Side-chain swaps in a minibinder against a 2Fe-2S ferredoxin-type protein

The target was a 2Fe-2S ferredoxin-type domain-containing protein from Enterobacterales.

Target sequence: MSKFHCHIRDTAIDFPMSENESVLSAAYEAGVELPYRCASGYCGVCKVRLTSGNVNMDHSGGISRKDMADGYILPCCSVPLSNLEIEPVSSC

Starting binder sequence: GPHIQKLSSSDYLRFKNDPKIFEKIKKNFPGKVELIQIGDNLVVIITNKKGRKLIQIFKKSDKDLPQ

Co-folded model of the target and the binder:
Amino acid sequence: MSKFHCHIRDTAIDFPMSENESVLSAAYEAGVELPYRCASGYCGVCKVRLTSGNVNMDHSGGISRKDMADGYILPCCSVPLSNLEIEPVSSC
Amino acid sequence: GPHIQKLSSSDYLRFKNDPKIFEKIKKNFPGKVELIQIGDNLVVIITNKKGRKLIQIFKKSDKDLPQ
Repeated sequence: MSKFHCHIRDTAIDFPMSENESVLSAAYEAGVELPYRCASGYCGVCKVRLTSGNVNMDHSGGISRKDMADGYILPCCSVPLSNLEIEPVSSC
Repeated sequence: GPHIQKLSSSDYLRFKNDPKIFEKIKKNFPGKVELIQIGDNLVVIITNKKGRKLIQIFKKSDKDLPQ
């Protein structure tokens, strides 16, 4: 039984998550494709905006304190602490 | 089918020189995680409980690199 759910803003996508895996892992388990590269928190490619909820993030330098203050997370190394809503970041 | 991520030589060097990278992959993906060498490349294979695979290929050198 999953403990949390992640909803992707402005889509019909909602996937279950457990408290002991990364958001990226849970998305992959559900067949939901999120962006990623290193899967270990140093590159930042997976960065998304967290619009609701909280995570515990164990990154390896792939996200700045400014980005975290602006509401971004790295799903590849973020474990959910609540239900989440995320919004993908478009590359400009 | 499996999802395959091809990574650069800089990712290879980071992975090879920092043992915490592989440990974080194993921590953040509770399924089966394997590390193998195929030719000059290191390959991480993550298999979830349903048998789906996420594959990272850390390429020792980029094709037609460096100029």

All structures and outcomes here were computed from predicted binding interfaces, not measured.

1. The first variant combined the binder swaps Gln5Phe and Asn48Asp. Gln5, in strand 1, had hydrogen-bonded to the backbone of target Tyr36 and touched Arg37; Asn48, in strand 3, had hydrogen-bonded to target Glu29. The predicted outcome was a greatly destabilized complex, so the starting design remained the incumbent, or best so far. The variant could not be placed reliably. Phenylalanine's side chain cannot make glutamine's bond, and aspartate may have repelled Glu29, so either swap could have contributed.

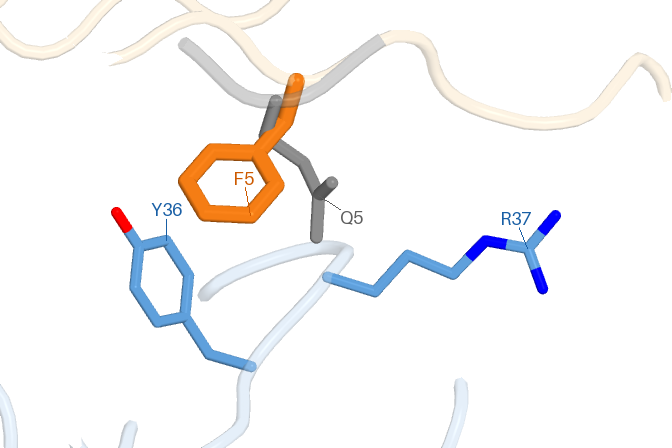
Gln5Phe beside target Tyr36 and Arg37, with the old side chain gray, the new one orange and the target residues blue. Here and below, any dashes link polar atoms that lie close in one sampled model; the text counts only contacts that most of the models share.

2. Phe29Leu changed a binder loop residue that had rested against target Leu24, Ser25 and Ala39. Were the binder to take on this swap, the expected result would be a loss of binding. No dependable arrangement of the complex emerged. Leucine, although hydrophobic, probably filled this patch less well than the broad aromatic ring.

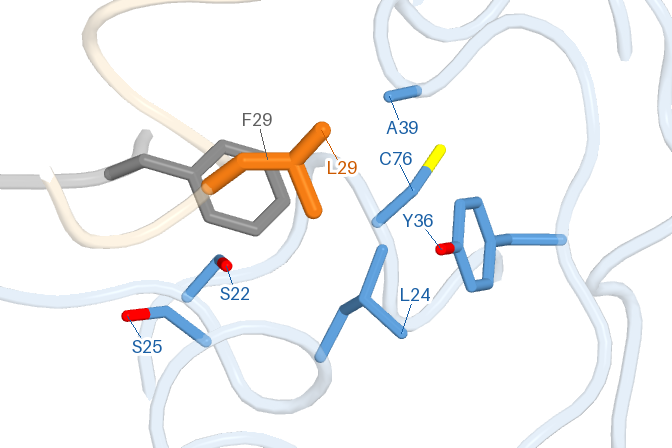
Phe29Leu near target Leu24, Ser25 and Ala39.

3. Asn28Lys was paired with Asn48Asp. Binder Asn28, in helix 2, had made backbone hydrogen bonds with target Ser22 and touched Cys77, while Asn48 had bonded to target Glu29. The pair appeared to leave predicted affinity far lower. The binder's position was uncertain. A long, charged lysine may have fitted poorly where the backbones met, but neither swap was tested alone.

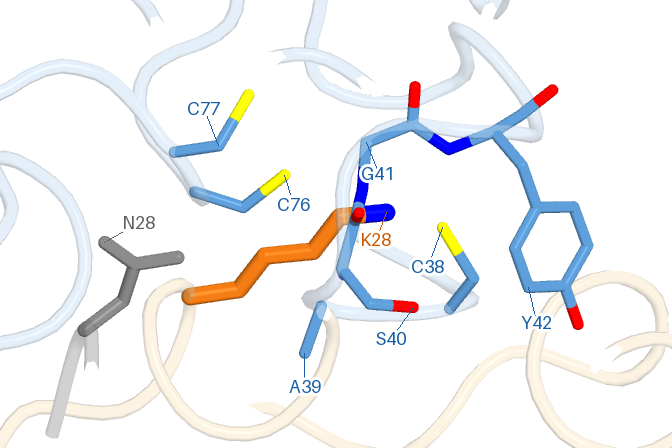
Asn28Lys, laid onto the earlier design's pose, near target Ser40, Cys76 and Cys77.

4. His3Asn and Arg52Gln altered binder strands 1 and 4. Both old residues had touched target Tyr28, with His3 hydrogen-bonding to target Tyr36 and Arg52 to the backbone of target Glu29. In this variant, predicted recognition of the target improved, and it became the incumbent with both swaps. Asn3 kept histidine's contacts, while Gln52 stayed against Tyr28 but lost the Glu29 bond. The contacts alone did not explain the gain.

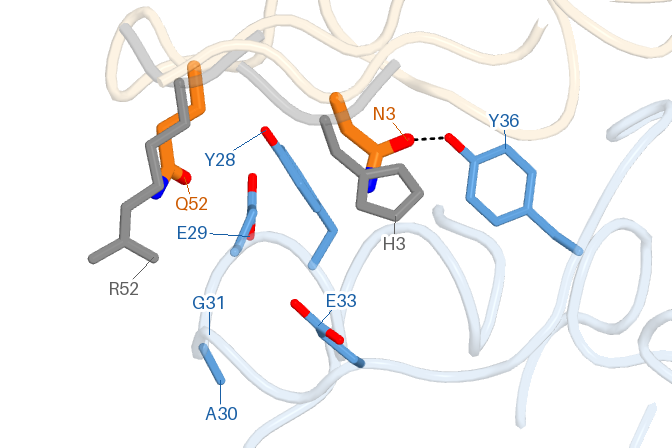
His3Asn and Arg52Gln near target Tyr28, Glu29 and Tyr36.

5. Lys24Ala shortened a helix 2 residue that had formed a salt bridge with target Asp58 and hydrogen bonds to Ser60 and the His59 backbone. Carrying this swap, the modelled complex appeared about as stable as the incumbent, which was retained. Ala24 gave up those bonds and touched target Ser40. Surface charges must shed water to pair, so lysine's bonds may have brought little net benefit.

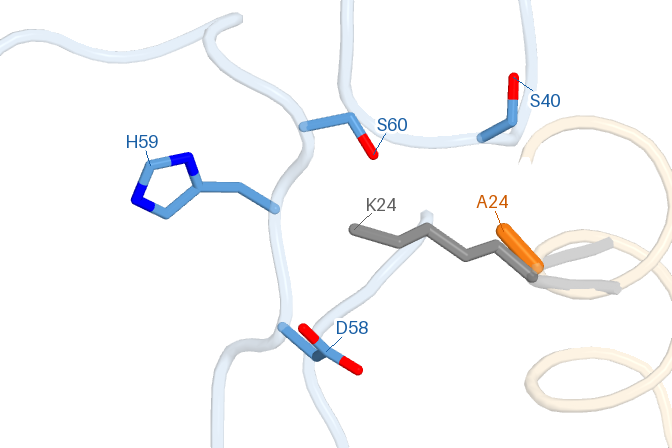
Lys24Ala near target Ser40, Asp58, His59 and Ser60.

6. Asn3Thr came with Leu54Phe. Binder Asn3 had touched target Tyr28 and hydrogen-bonded to Tyr36; Leu54, in strand 4, had also leaned on Tyr28. When the swaps were introduced, the predicted complex was weaker. Phe54 still met Tyr28, but Thr3 merely touched Tyr36, and binder Gln52 lost its Tyr28 contact. Threonine's branching or phenylalanine's bulk may have disturbed the fit around the tyrosines.

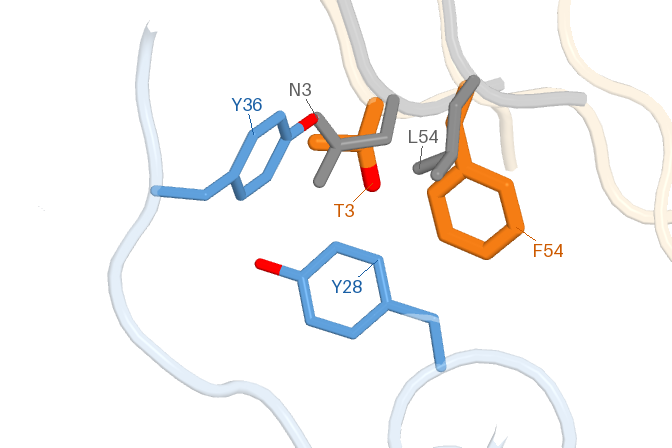
Leu54Phe and Asn3Thr beside target Tyr28 and Tyr36.

7. Asp11Met replaced a helix 1 residue that had formed a salt bridge with target Arg37 and a hydrogen bond with Tyr42. The computed outcome was a severe destabilization of the complex. No trustworthy binding geometry was found, plausibly because nonpolar methionine could replace neither interaction of the carboxylate.

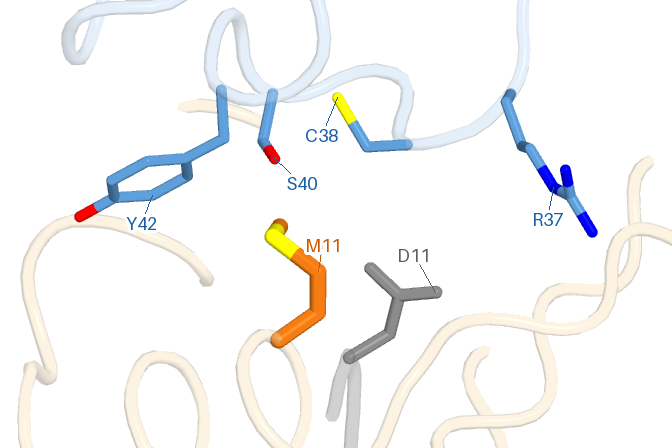
Asp11Met near target Arg37 and Tyr42.

8. Arg14Val and Leu54Ser were made together. Binder Arg14, in helix 1, had lain against target Tyr42, and Leu54 against target Tyr28. Were the binder to adopt both, a large loss of binding would be expected. The prediction left its placement unresolved. Each shorter side chain could have uncovered a target tyrosine, although their effects could not be separated.

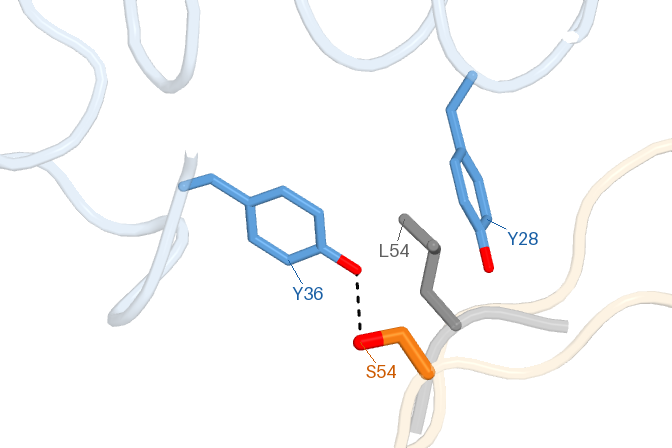
Leu54Ser beside target Tyr28 and Tyr36.

9. Phe29Tyr added a hydroxyl to the binder ring that had contacted target Leu24, Ser25 and Ala39. This seemed to leave predicted affinity much lower. New contacts could not be assigned with confidence. Taken with Phe29Leu, the result suggested a closely fitted patch that favored a full ring but had no room or bonding partner for a hydroxyl.

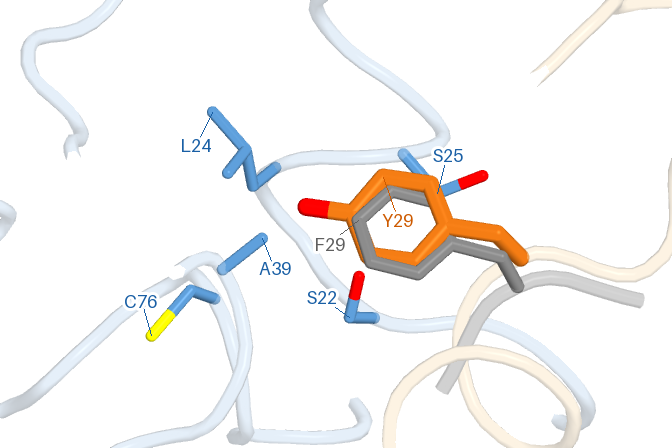
Phe29Tyr near target Leu24, Ser25 and Ala39.

10. Gln5Arg was combined with Gln56Leu. Binder Gln5 had hydrogen-bonded to the target backbone at Tyr36, and Gln56, in strand 4, at Arg37 and Cys38. Modelled recognition of the target was better than in the incumbent, and both swaps were carried forward. Arg5 preserved the Tyr36 bond, while Leu56 exchanged glutamine's bonds for contact with target Ala39. Burying leucine beside a methyl group may have been more favorable than burying an amide, but the gain could have come from either swap.

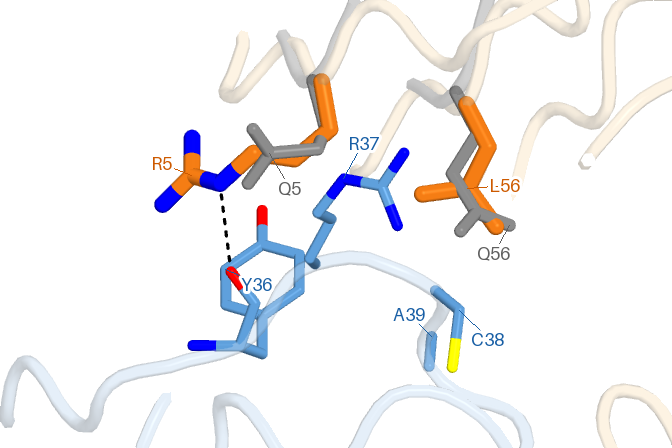
Gln56Leu and Gln5Arg near target Tyr36, Arg37, Cys38 and Ala39.

11. Asp11Glu accompanied Lys53His. Binder Asp11 had bonded to target Arg37 and Tyr42, and Lys53, in strand 4, had made a backbone hydrogen bond to target Tyr28. Carrying both swaps, the predicted complex appeared less stable than the incumbent. His53 kept the backbone bond and Glu11 the salt bridge, but the Tyr42 hydrogen bond disappeared, as did binder Ile25's contact with target Ser40. Glutamate's extra length may have misplaced the carboxylate.

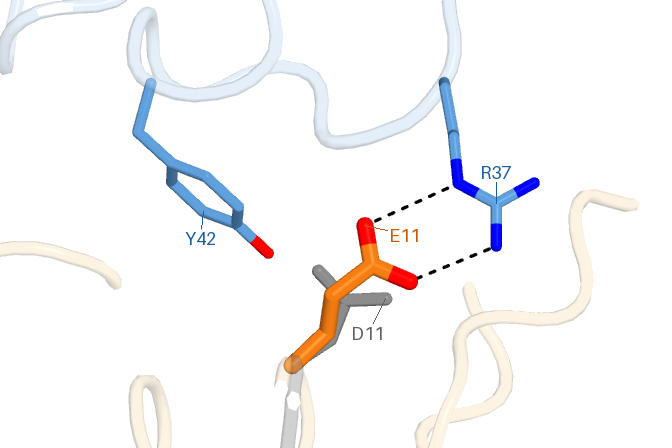
Asp11Glu beside target Arg37 and Tyr42.

12. Asn3Trp was joined by Ile25Lys. Binder Asn3 had contacted target Tyr28 and Tyr36, and Ile25, in helix 2, target Ser40. When these were introduced, the modelled complex was far weaker. Trp3 extended to target Leu24 and Glu33 but lost the Tyr36 hydrogen bond. Lys25 bonded to target Asp58, His59 and Ser60, while binder Lys24 lost those same partners. The new contacts thus partly replaced old ones, and either swap may have strained the fit.

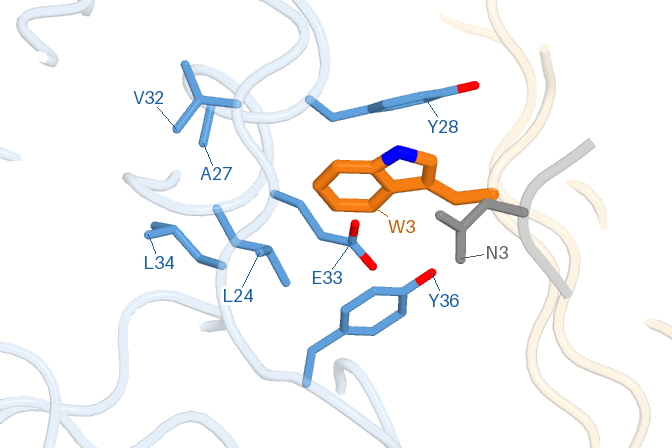
Asn3Trp near target Leu24, Tyr28, Glu33 and Tyr36.

13. Asp11Gln and Asn28Leu changed the binder residues that had engaged target Arg37 and Tyr42, and target Ser22 and Cys77, respectively. The predicted outcome was a much less stable complex. The binder had no well-defined position. Glutamine lacked the charge to pair with Arg37, and leucine may have disturbed the backbone approach to Ser22; their shares remained unknown.

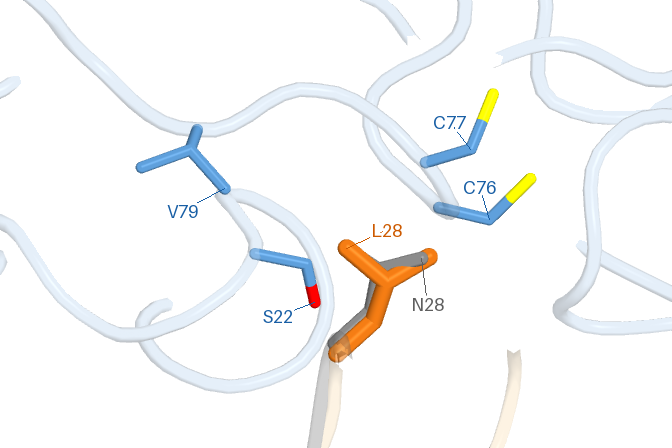
Asn28Leu near target Ser22, Cys76, Cys77 and Val79.

14. Asp11Glu was then made alone, lengthening the binder acid that had bridged target Arg37 and Tyr42. Were the binder to take it on, the predicted result would be a loss of binding. The salt bridge again survived without the Tyr42 hydrogen bond. Binder Ile25 also parted from target Ser40, and binder Asn3 from target Tyr36. An extra methylene was therefore enough to set the design back without Lys53His, perhaps by shifting the binder.

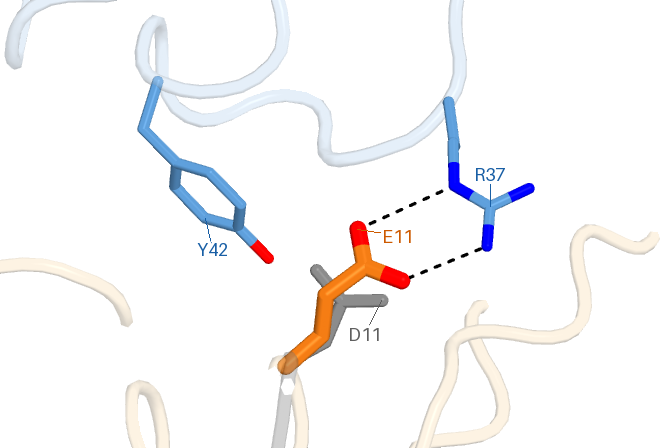
Asp11Glu with target Arg37 and Tyr42.

15. Asp11Phe put a ring in place of the binder carboxylate that had bonded to target Arg37 and Tyr42. It appeared to leave computed affinity far lower. Phe11 nestled against target Cys38, Tyr42 and Cys43, and binder Lys6 gained a backbone hydrogen bond to target Arg37. These contacts apparently could not repay the loss of aspartate's salt bridge and hydrogen bond.

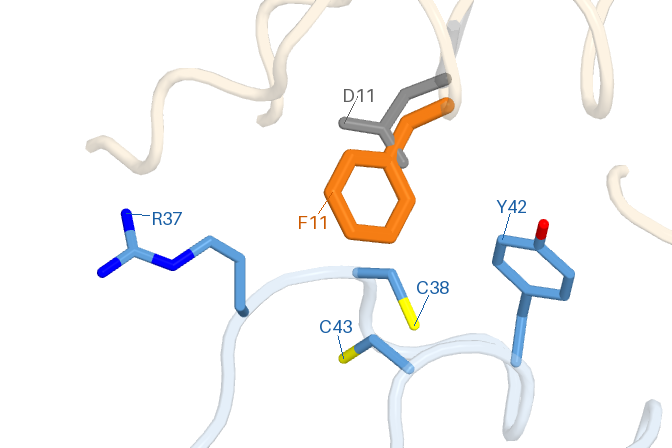
Asp11Phe near target Arg37, Cys38, Tyr42 and Cys43.

16. Asn3Ile was paired with Asp11Phe. Binder Asn3 had hydrogen-bonded to target Tyr36, and Asp11 had held target Arg37 and Tyr42. In this variant, predicted recognition was far poorer than in the incumbent. No credible docking arrangement emerged. Since Asp11Phe alone had been very costly, little could be inferred about isoleucine.

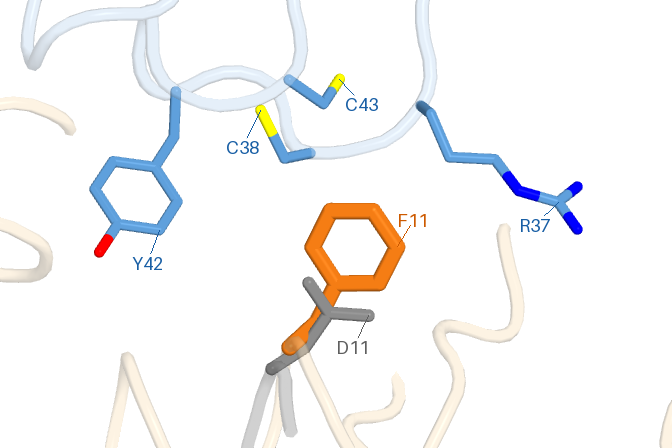
Asp11Phe with target Arg37, Cys38, Tyr42 and Cys43.

17. Asn3Ser shortened the binder residue that had touched target Tyr28 and hydrogen-bonded to Tyr36. Carrying this swap, the modelled complex appeared more stable than the incumbent, and the swap was kept. Ser3 retained both interactions and added a backbone hydrogen bond to Tyr28. Its small, unbranched side chain probably let the strand approach more closely while still offering Tyr36 a polar partner.

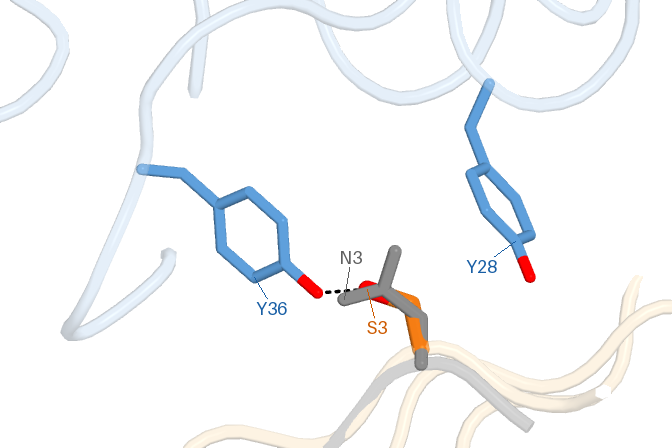
Asn3Ser beside target Tyr28 and Tyr36.

Variant 17 was the best design overall, differing from the start by His3Ser, Gln5Arg, Arg52Gln and Gln56Leu. Its interface was confidently modelled, and its predicted binding was far better than that of the starting design.

Final binder sequence: GPSIRKLSSSDYLRFKNDPKIFEKIKKNFPGKVELIQIGDNLVVIITNKKGQKLILIFKKSDKDLPQ

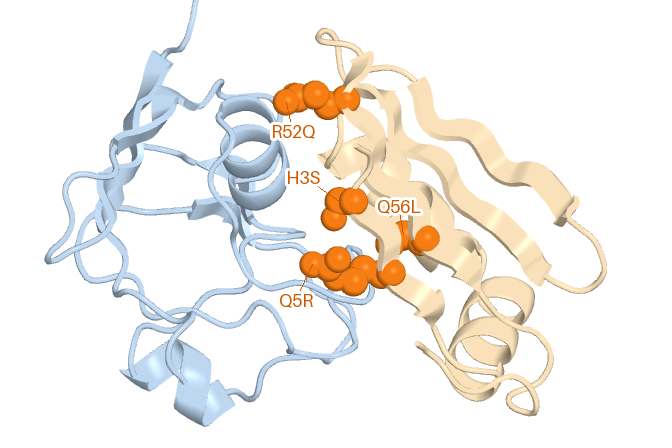
The final complex, with the target pale blue, the binder pale orange and the side chains that differ from the start as orange spheres.

The predictions favored, most clearly, aspartate at binder position 11 and phenylalanine at 29. Aspartate had both the charge and the length to engage target Arg37 and Tyr42: a longer acid fared worse, and nonpolar residues far worse. Phenylalanine suited target Leu24, Ser25 and Ala39 better than leucine, and much better than tyrosine. At binder position 3, a small, polar serine was preferred beside target Tyr28 and Tyr36.

With less certainty, because the swaps came in pairs, the predictions favored binder Arg5 as a donor to the target Tyr36 backbone, Gln52 against target Tyr28, and hydrophobic Leu56 against target Ala39. Similarly paired evidence supported keeping binder Arg14, Ile25, Asn28, Asn48 and Leu54, whereas Lys24 was replaceable by alanine despite its bonds. The changes to avoid were those that traded a well-placed polar interaction for bulk, and possibly an acid facing target Glu29.